# Sixteen Rounds of Substitution in a Nanobody Against a Tail Assembly Chaperone

The target is the tail assembly chaperone from *Serratia fonticola*, and the binder is a nanobody; each chain is numbered sequentially from its first residue.

Target sequence: MSDTTEGDLEKLLSTREIEVGKEKLTIREYSLIDSLALYQVIDPFIEALAEVMKASEMPDVEQVRAVMAEHKERIPELIGRAIDRPAAWVAKLSAADSLILIDWWWVLNRAFFIGAATRKIRATQGNKEK

Starting nanobody sequence: QVQLQESGGGLVQPGGSLRLSCAASGRLFFILADSWFRQAPGKEREFVATAISWADIPFYADSVQGRFTVSRDNAKNTVYLQMNSLKPEDTAVYYCAILLIDEGGERKLYWGQGTQVTVSS

Modelled complex:
């Protein structure tokens, strides 16, 4: 039996059940299949996040929300994949209902986004050093 | 190298309070969560509390809910654990841990050395 405390933290950050409106939802961390399915949608968002991170290694909440706002047409699809709902369903949520969903979606998936953005920054710095 | 230094442990009577601190130094790239764990003699290390660094959302083990409060001072890169209404069952070595994304984009977990908390009559 594993007694690593890392496993408890990983469970906390891999899935979450919430209530949005009258619907019970499970929010997941992206799988490999999710990331591949989102490939064309996700890249412009990651590039924008990488630009913010070049100016600030630790982007704050408002900086991340600004990037989300700039890519508002893409966000419903990104969230929808994590909850197994259509983008249109997400896009029709009231602002009040969407707040908890957006925050938990980001909490569970930010490691993927931040990691990808970091790798893009590193690749750019490597090219400049040539 | 990330280094974590806990402080604030000690001996306290039941019902008393202590405040633990965890000062982080080194290349803290992107912090995901700041956590506290504890290990009592003869027992496995167990989760106590975490602060998720996005919306300052705390999570607590059932055994400490309502008595312990985790908080963060971003200016000092320091995490606190306020422990109130302490019980003998809280006696343990308390460890600070930080989960982060490093400069290479990889998820890493760092641990402190631990600080002893003893609650006895």

Every structure and every effect on binding described here was computed, with the effects judged from the predicted interface; none was measured.

## 1. F29Y + E103D

The first trial changed two binder residues. F29, in CDR1, packed on the target's M53, E57 and T118. E103, in CDR3, sat close to the target's E57, placing two negative charges near each other.

Scored F29Y + E103D. Verdict: a predicted gain. Both substitutions were carried forward into the parent sequence.

Y29 kept its packing on M53 and T118, while D103 only grazed T118 and no longer crowded E57. Relief of that like-charge contact may have helped, but the trial cannot separate the two substitutions.

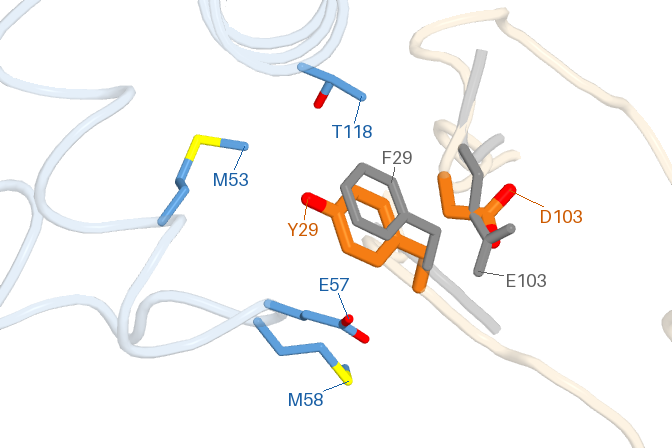
Close-up of F29Y and E103D, with the old side chains in gray, the new ones in orange and the target's M53, E57, M58 and T118 in blue. Dashes in these pictures mark polar contacts in a single prediction; a bond that most other predictions lack is treated as absent in the text.

## 2. A33E + G105D

A33, in the binder's CDR1, made light contact with the target's L13 and R110. G105, in CDR3, gave a backbone hydrogen bond to the target's R119. Both became acidic residues.

According to the prediction, the A33E + G105D variant bound the target far worse than the parent sequence, which stayed as it was.

The model did not place either new side chain reliably, so no replacement contacts can be described. One possible reason is that glutamate was too large and too charged for a spot where alanine had lain near L13, though G105D may have been equally to blame.

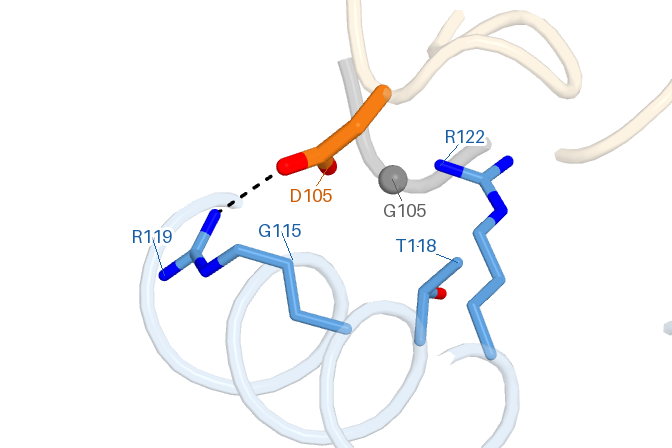
Close-up of G105D with the target's G115, T118, R119 and R122.

## 3. D102T + G105H

This trial returned to G105 and its backbone hydrogen bond to the target's R119, now with histidine. It also replaced the neighboring D102, which lightly touched the target's T118, with threonine.

Entry: variant D102T + G105H. Verdict: strongly destabilizing for binding, as predicted. Neither substitution was kept.

Again the new residues had no dependable modelled position. The contacts therefore do not explain the loss, and it cannot be assigned to either residue.

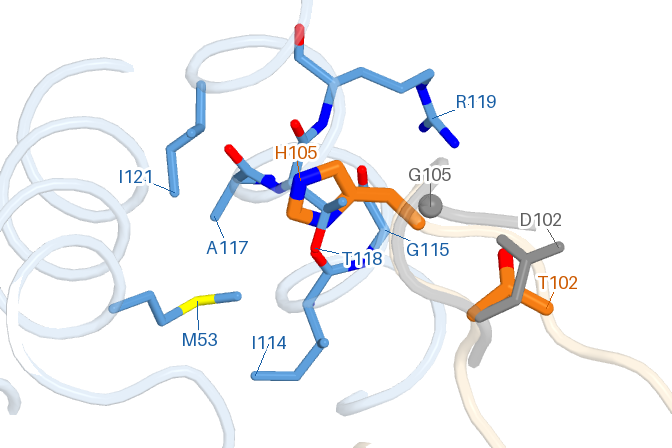
Close-up of G105H and D102T laid onto the earlier design's pose, with the target's M53, I114, G115, A117, T118, R119 and I121.

## 4. L109S

L109, late in the binder's CDR3, packed on the target's E6 and L9. This trial replaced it, alone, with serine.

From what the model says, L109S likely enhanced binding relative to the parent sequence, and S109 was carried forward.

The serine side chain hydrogen-bonded to the backbone of the target's E6, and the binder's L99 now packed on L9. A small polar residue probably suited the surroundings of charged E6 better than leucine did, while L99 maintained contact with L9.

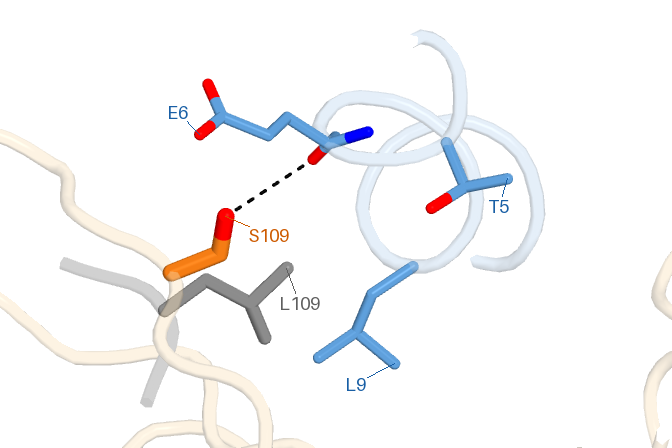
Close-up of L109S with the target's T5, E6 and L9.

## 5. S53H + I101V

S53, in CDR2, bonded to the target's R110 through both its backbone and its side chain. I101, in CDR3, packed on the target's A111 and I114. The trial introduced histidine and valine, respectively.

Scored S53H + I101V. Verdict: neutral, by prediction. The parent sequence kept S53 and I101.

H53 retained only the backbone hydrogen bond to R110, while V101 still packed on A111 and I114. Valine is a close hydrophobic relative of isoleucine, which may be why that contact survived.

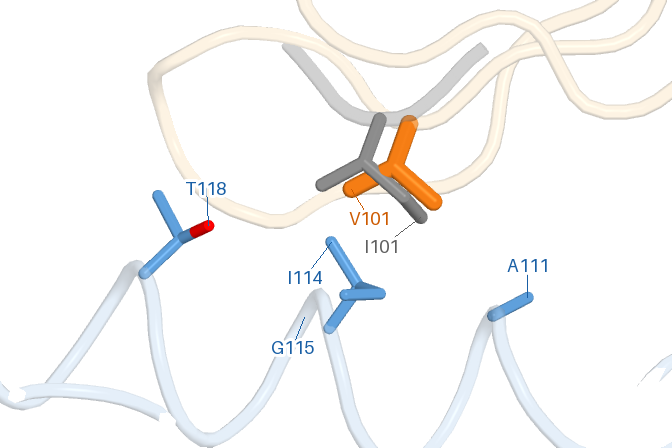
Close-up of I101V with the target's A111, I114, G115 and T118.

## 6. Y29F + S53P + D103E + S109L

Three of these four substitutions restored starting residues; S53P was new. In the parent sequence, Y29 packed on the target's M53, E57 and T118, and S53 held R110 through two hydrogen bonds. D103 made a backbone hydrogen bond and a salt bridge to R122, and S109 bonded to the backbone of E6.

According to the prediction, this combined variant bound the target far worse than the parent sequence, and none of its substitutions was kept.

F29 preserved the contacts of Y29, and L109 packed on E6 and L9. P53, however, merely brushed R110, and E103 lost its links to R122 and returned to the vicinity of negatively charged E57. Those electrostatic changes may have contributed, but four substitutions together leave the cause unresolved.

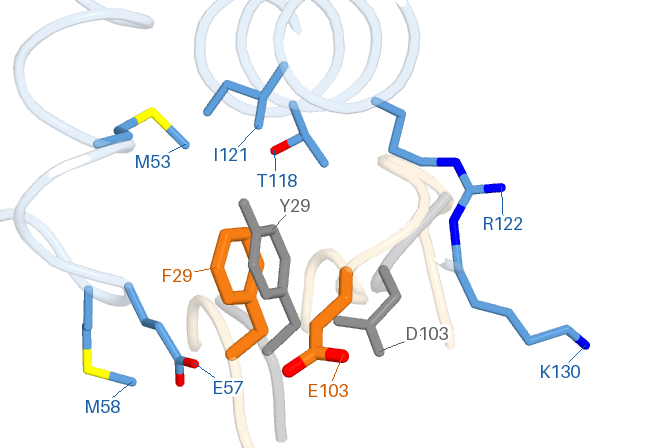
Close-up of Y29F and D103E with the target's M53, E57, M58, T118, I121, R122 and K130.

## 7. I101W

I101 packed on the target's A111 and I114. Here it alone was exchanged for tryptophan.

Entry: variant I101W. Verdict: strongly destabilizing for binding, in the model's estimate. I101 remained in the parent sequence.

No trustworthy position emerged for W101. Tryptophan is much larger than isoleucine, and its bulk was probably hard to accommodate beside A111 and I114.

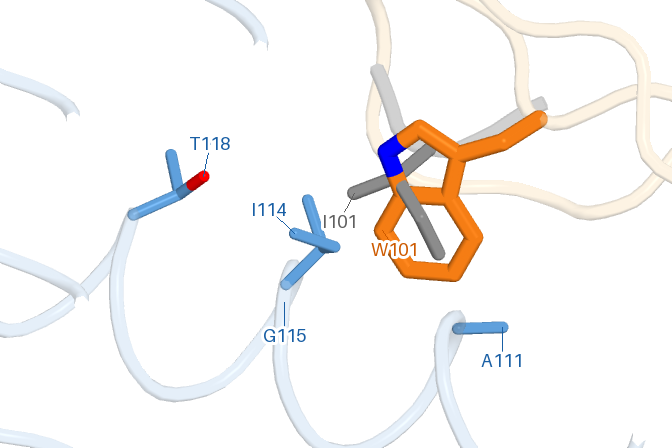
Close-up of I101W with the target's A111, I114, G115 and T118.

## 8. L32D

L32, in CDR1, made a backbone hydrogen bond to the target's R110 and packed on R110 and A111. The trial replaced it with aspartate and changed nothing else.

From what the model says, L32D likely diminished binding by a large margin, so L32 stayed.

D32 kept the backbone hydrogen bond and added a salt bridge with R110, but gave up contact with A111. S53 also lost its side-chain hydrogen bond to R110. The new charge pair apparently did not make up for a hydrophobic side chain at this position.

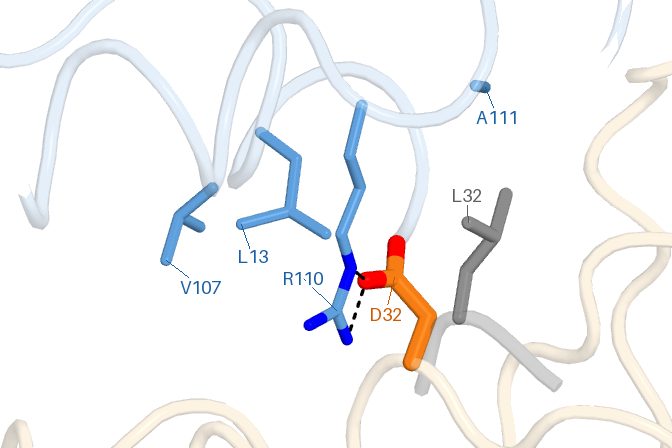
Close-up of L32D with the target's L13, V107, R110 and A111.

## 9. L32E + T50M + I57K + D102H

Glutamate now replaced L32, which still contacted the target's R110 and A111. Alongside it, T50M altered a CDR2 residue lightly touching L12, I57K altered one packed on W104, and D102H altered a CDR3 residue grazing T118.

Scored L32E + T50M + I57K + D102H. Verdict: a large predicted loss. The parent sequence was unchanged.

None of the four new residues was modelled dependably. Putting charge in place of two hydrophobic residues, L32 and I57, is a plausible source of trouble, but the trial does not isolate it.

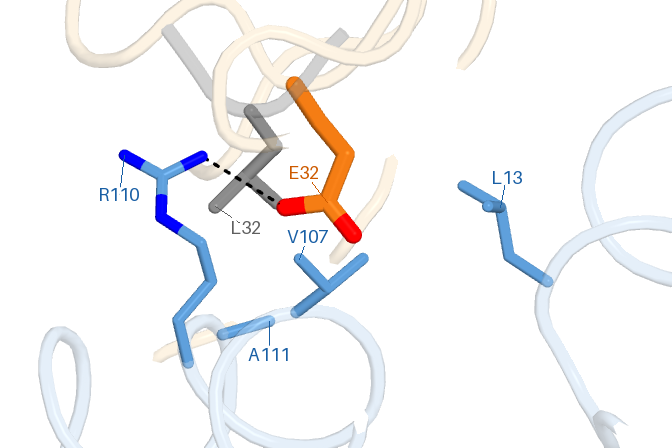
Close-up of L32E with the target's L13, V107, R110 and A111.

## 10. I52E + L99I

I52, in CDR2, packed on the target's W104 and V107. L99, in CDR3, packed on L9 and E10. They became glutamate and isoleucine.

According to the prediction, the I52E + L99I variant bound the target far worse than the parent sequence, and both original residues were retained.

E52 formed a salt bridge with R110 and still packed on V107, but lost W104. I99 contacted L9 and L13. Replacing a hydrophobic residue with a charged one beside W104 may have cost more than the salt bridge returned, although L99I was changed at the same time.

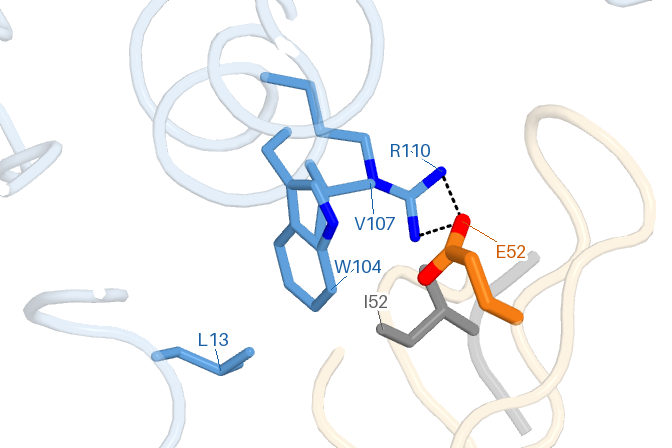
Close-up of I52E with the target's L13, W104, V107 and R110.

## 11. Y29Q + S53E

Y29 packed on the target's M53, E57 and T118, and S53 bonded to R110 through its backbone and side chain. Glutamine and glutamate took their places.

Entry: variant Y29Q + S53E. Verdict: destabilizing for binding, by prediction. Y29 and S53 remained in the parent sequence.

Q29 made only slight contact with E57. E53 came near M58 and R110 without forming a salt bridge. Loss of the aromatic side chain at position 29 probably weakened the packing, though the effect of S53E cannot be separated from it.

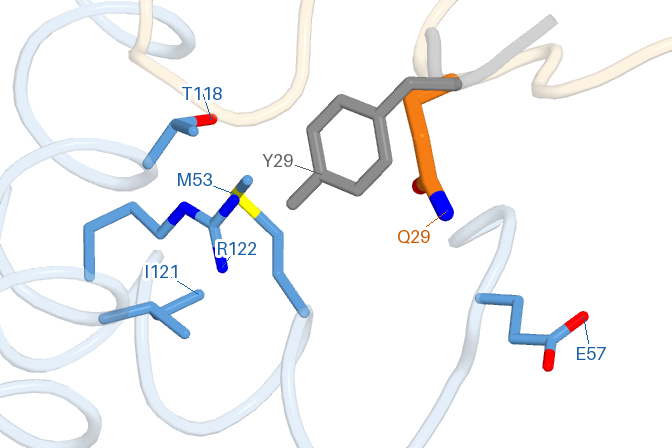
Close-up of Y29Q with the target's M53, E57, T118, I121 and R122.

## 12. S53D

This trial changed S53 alone, replacing the serine and its two hydrogen bonds to the target's R110 with aspartate.

From what the model says, S53D likely enhanced binding over the parent sequence, and D53 was carried forward.

D53 formed a salt bridge with R110 in place of the hydrogen bonds. The binder's F30 also packed on R110, while I52 lost its contact with W104. A negative charge facing a positive one is the likeliest reason for the gain.

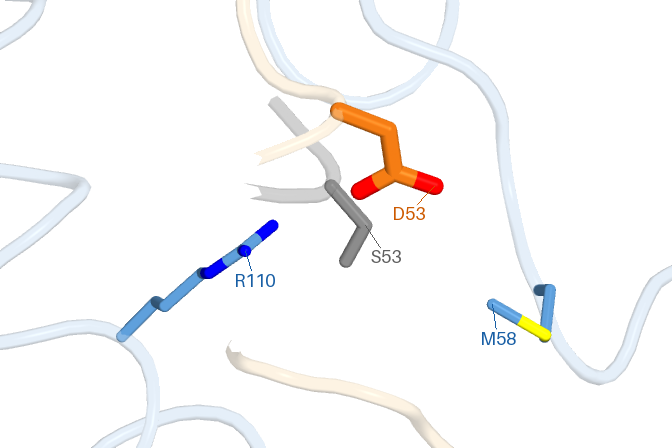
Close-up of S53D with the target's M58 and R110.

## 13. I101L + R107K

Both substitutions lay in CDR3 and were conservative. I101 packed on the target's A111 and I114, while R107 formed a salt bridge with E29.

Scored I101L + R107K. Verdict: a predicted gain. L101 and K107 joined the parent sequence.

L101 reproduced the contacts of I101. K107 preserved the salt bridge with E29 and also packed on A111, and the binder's E106 gained a salt bridge with R119. The added contacts may account for the improvement, but the two substitutions were not tested apart.

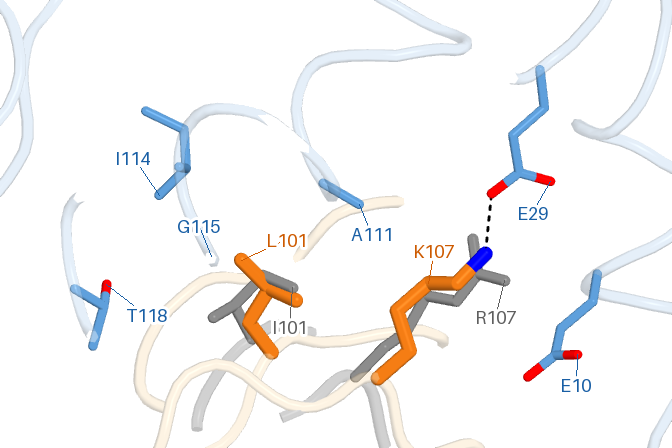
Close-up of I101L and R107K with the target's E10, E29, A111, I114, G115 and T118.

## 14. F30Y + I31L + T50E + L101N

In CDR1, F30 packed on the target's M58, R110 and I114, and I31 lightly touched R110. T50, in CDR2, packed on L12, and L101, in CDR3, on A111 and I114. All four were replaced together.

According to the prediction, this variant bound the target far worse than the parent sequence, which was left unchanged.

Y30 shifted toward M53 and E57 and lost R110, L31 stayed peripheral, and E50 still packed on L12. The N101 side chain hydrogen-bonded to the backbone of A111 but packed only on I114. Elsewhere, D53 lost its salt bridge with R110. A polar residue at 101 may have weakened a hydrophobic contact, but the blame cannot be apportioned.

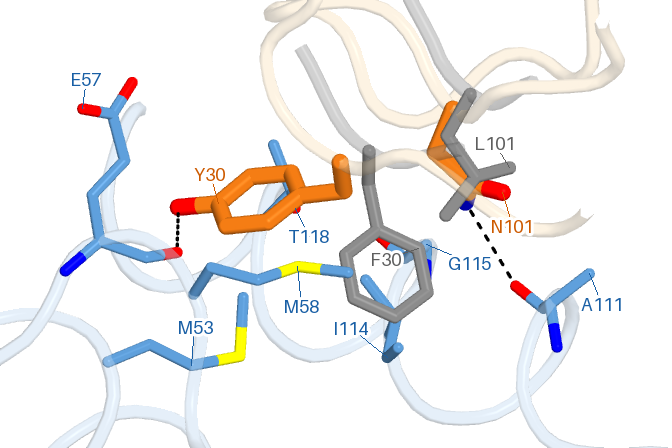
Close-up of F30Y and L101N with the target's M53, E57, M58, A111, I114, G115 and T118.

## 15. Y29F + P58T + G105L + S109T

Y29 packed on the target's M58 and T118 and hydrogen-bonded to T118. P58, in CDR2, had no steady contact with the target. G105 supplied its backbone hydrogen bond to R119, and S109 grazed L9.

Entry: variant Y29F + P58T + G105L + S109T. Verdict: stabilizing for binding, as computed. All four substitutions were carried forward.

L105 packed on G115, T118, R119 and R122, and T109 packed on L9. F29 kept only T118, and T58 still had no steady contact. Two salt bridges were lost, D53 with R110 and E106 with R119. The new packing by L105 may have outweighed those losses, but no single substitution can be credited.

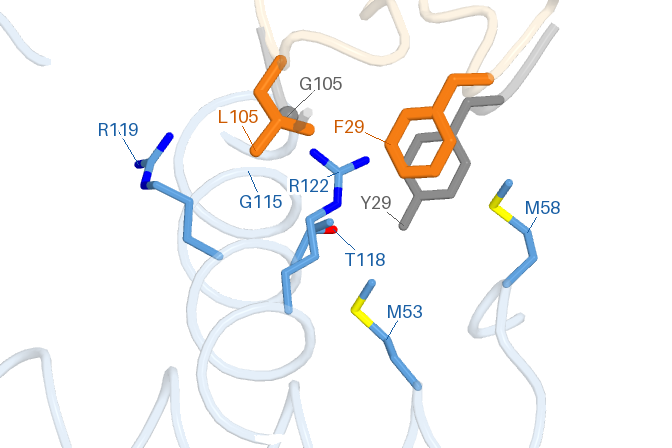
Close-up of G105L and Y29F with the target's M53, M58, G115, T118, R119 and R122.

## 16. L101Y

L101 packed on the target's A111 and I114. The last trial exchanged it, alone, for tyrosine.

From what the model says, L101Y likely diminished binding relative to the parent sequence, and L101 was retained.

The Y101 side chain hydrogen-bonded to the backbone of A111 and packed on A111 and G115, but lost I114. Nearby, L105 lost R122, K107 lost A111 and T109 lost L9. The larger, more polar side chain probably disturbed its CDR3 neighbors.

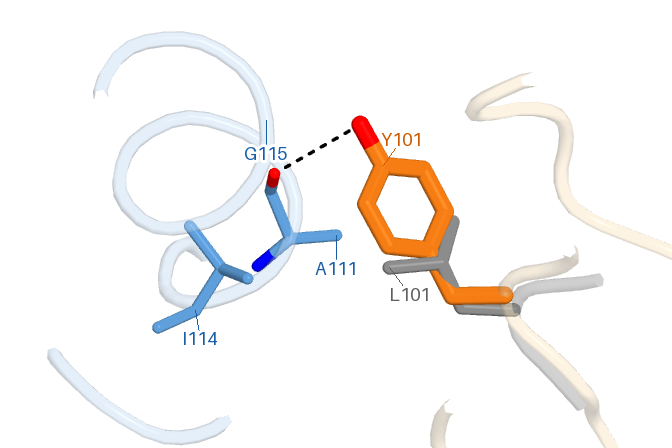
Close-up of L101Y with the target's A111, I114 and G115.

## The final design and what this target wants

The best design overall was the one from trial 15, predicted to bind far better than the starting nanobody. It differs from the start by S53D, P58T, I101L, E103D, G105L, R107K and L109T; position 29 ended as phenylalanine, as it began.

Final nanobody sequence: QVQLQESGGGLVQPGGSLRLSCAASGRLFFILADSWFRQAPGKEREFVATAIDWADITFYADSVQGRFTVSRDNAKNTVYLQMNSLKPEDTAVYYCAILLLDDGLEKKTYWGQGTQVTVSS

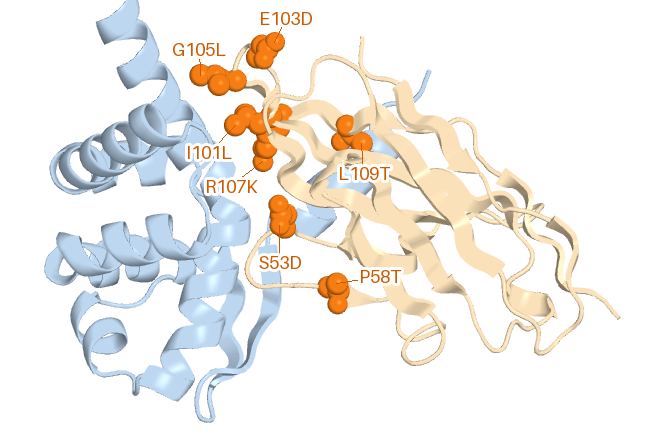
The whole final complex, with the target in pale blue, the binder in pale orange and the side chains that differ from the start as orange spheres.

The predictions favor a hydrophobic core with charges placed around it. Binder position 101 wants a mid-sized aliphatic residue against the target's A111 and I114: tryptophan and tyrosine each fared worse alone, and asparagine appeared in a losing combination. Position 32 favors leucine beside R110 and A111; aspartate alone was costly despite its salt bridge. Position 52 appears to need a hydrophobic residue near W104 and V107, though I52E was tested only with L99I. W54, which packed on V61, V64, W106 and V107 and hydrogen-bonded to D103 in the final model, looks like an anchor but was never varied.

Charge helps where it meets its opposite. Aspartate at 53 improved the prediction on its own near R110, although its salt bridge was absent from the final model. A positive residue at 107 suits E29. At 103, aspartate appears preferable to glutamate, which was modelled close to E57, but that comparison always involved other substitutions.

Position 29 seems to want an aromatic residue, with no clear choice between phenylalanine and tyrosine. At 109, serine alone improved on leucine, and threonine later arrived within a winning group. At 105, leucine accompanied a gain, whereas aspartate and histidine accompanied large losses, always with partners. Above all, the predictions advise against trading core hydrophobic contacts for a new charge, even one that finds a salt bridge.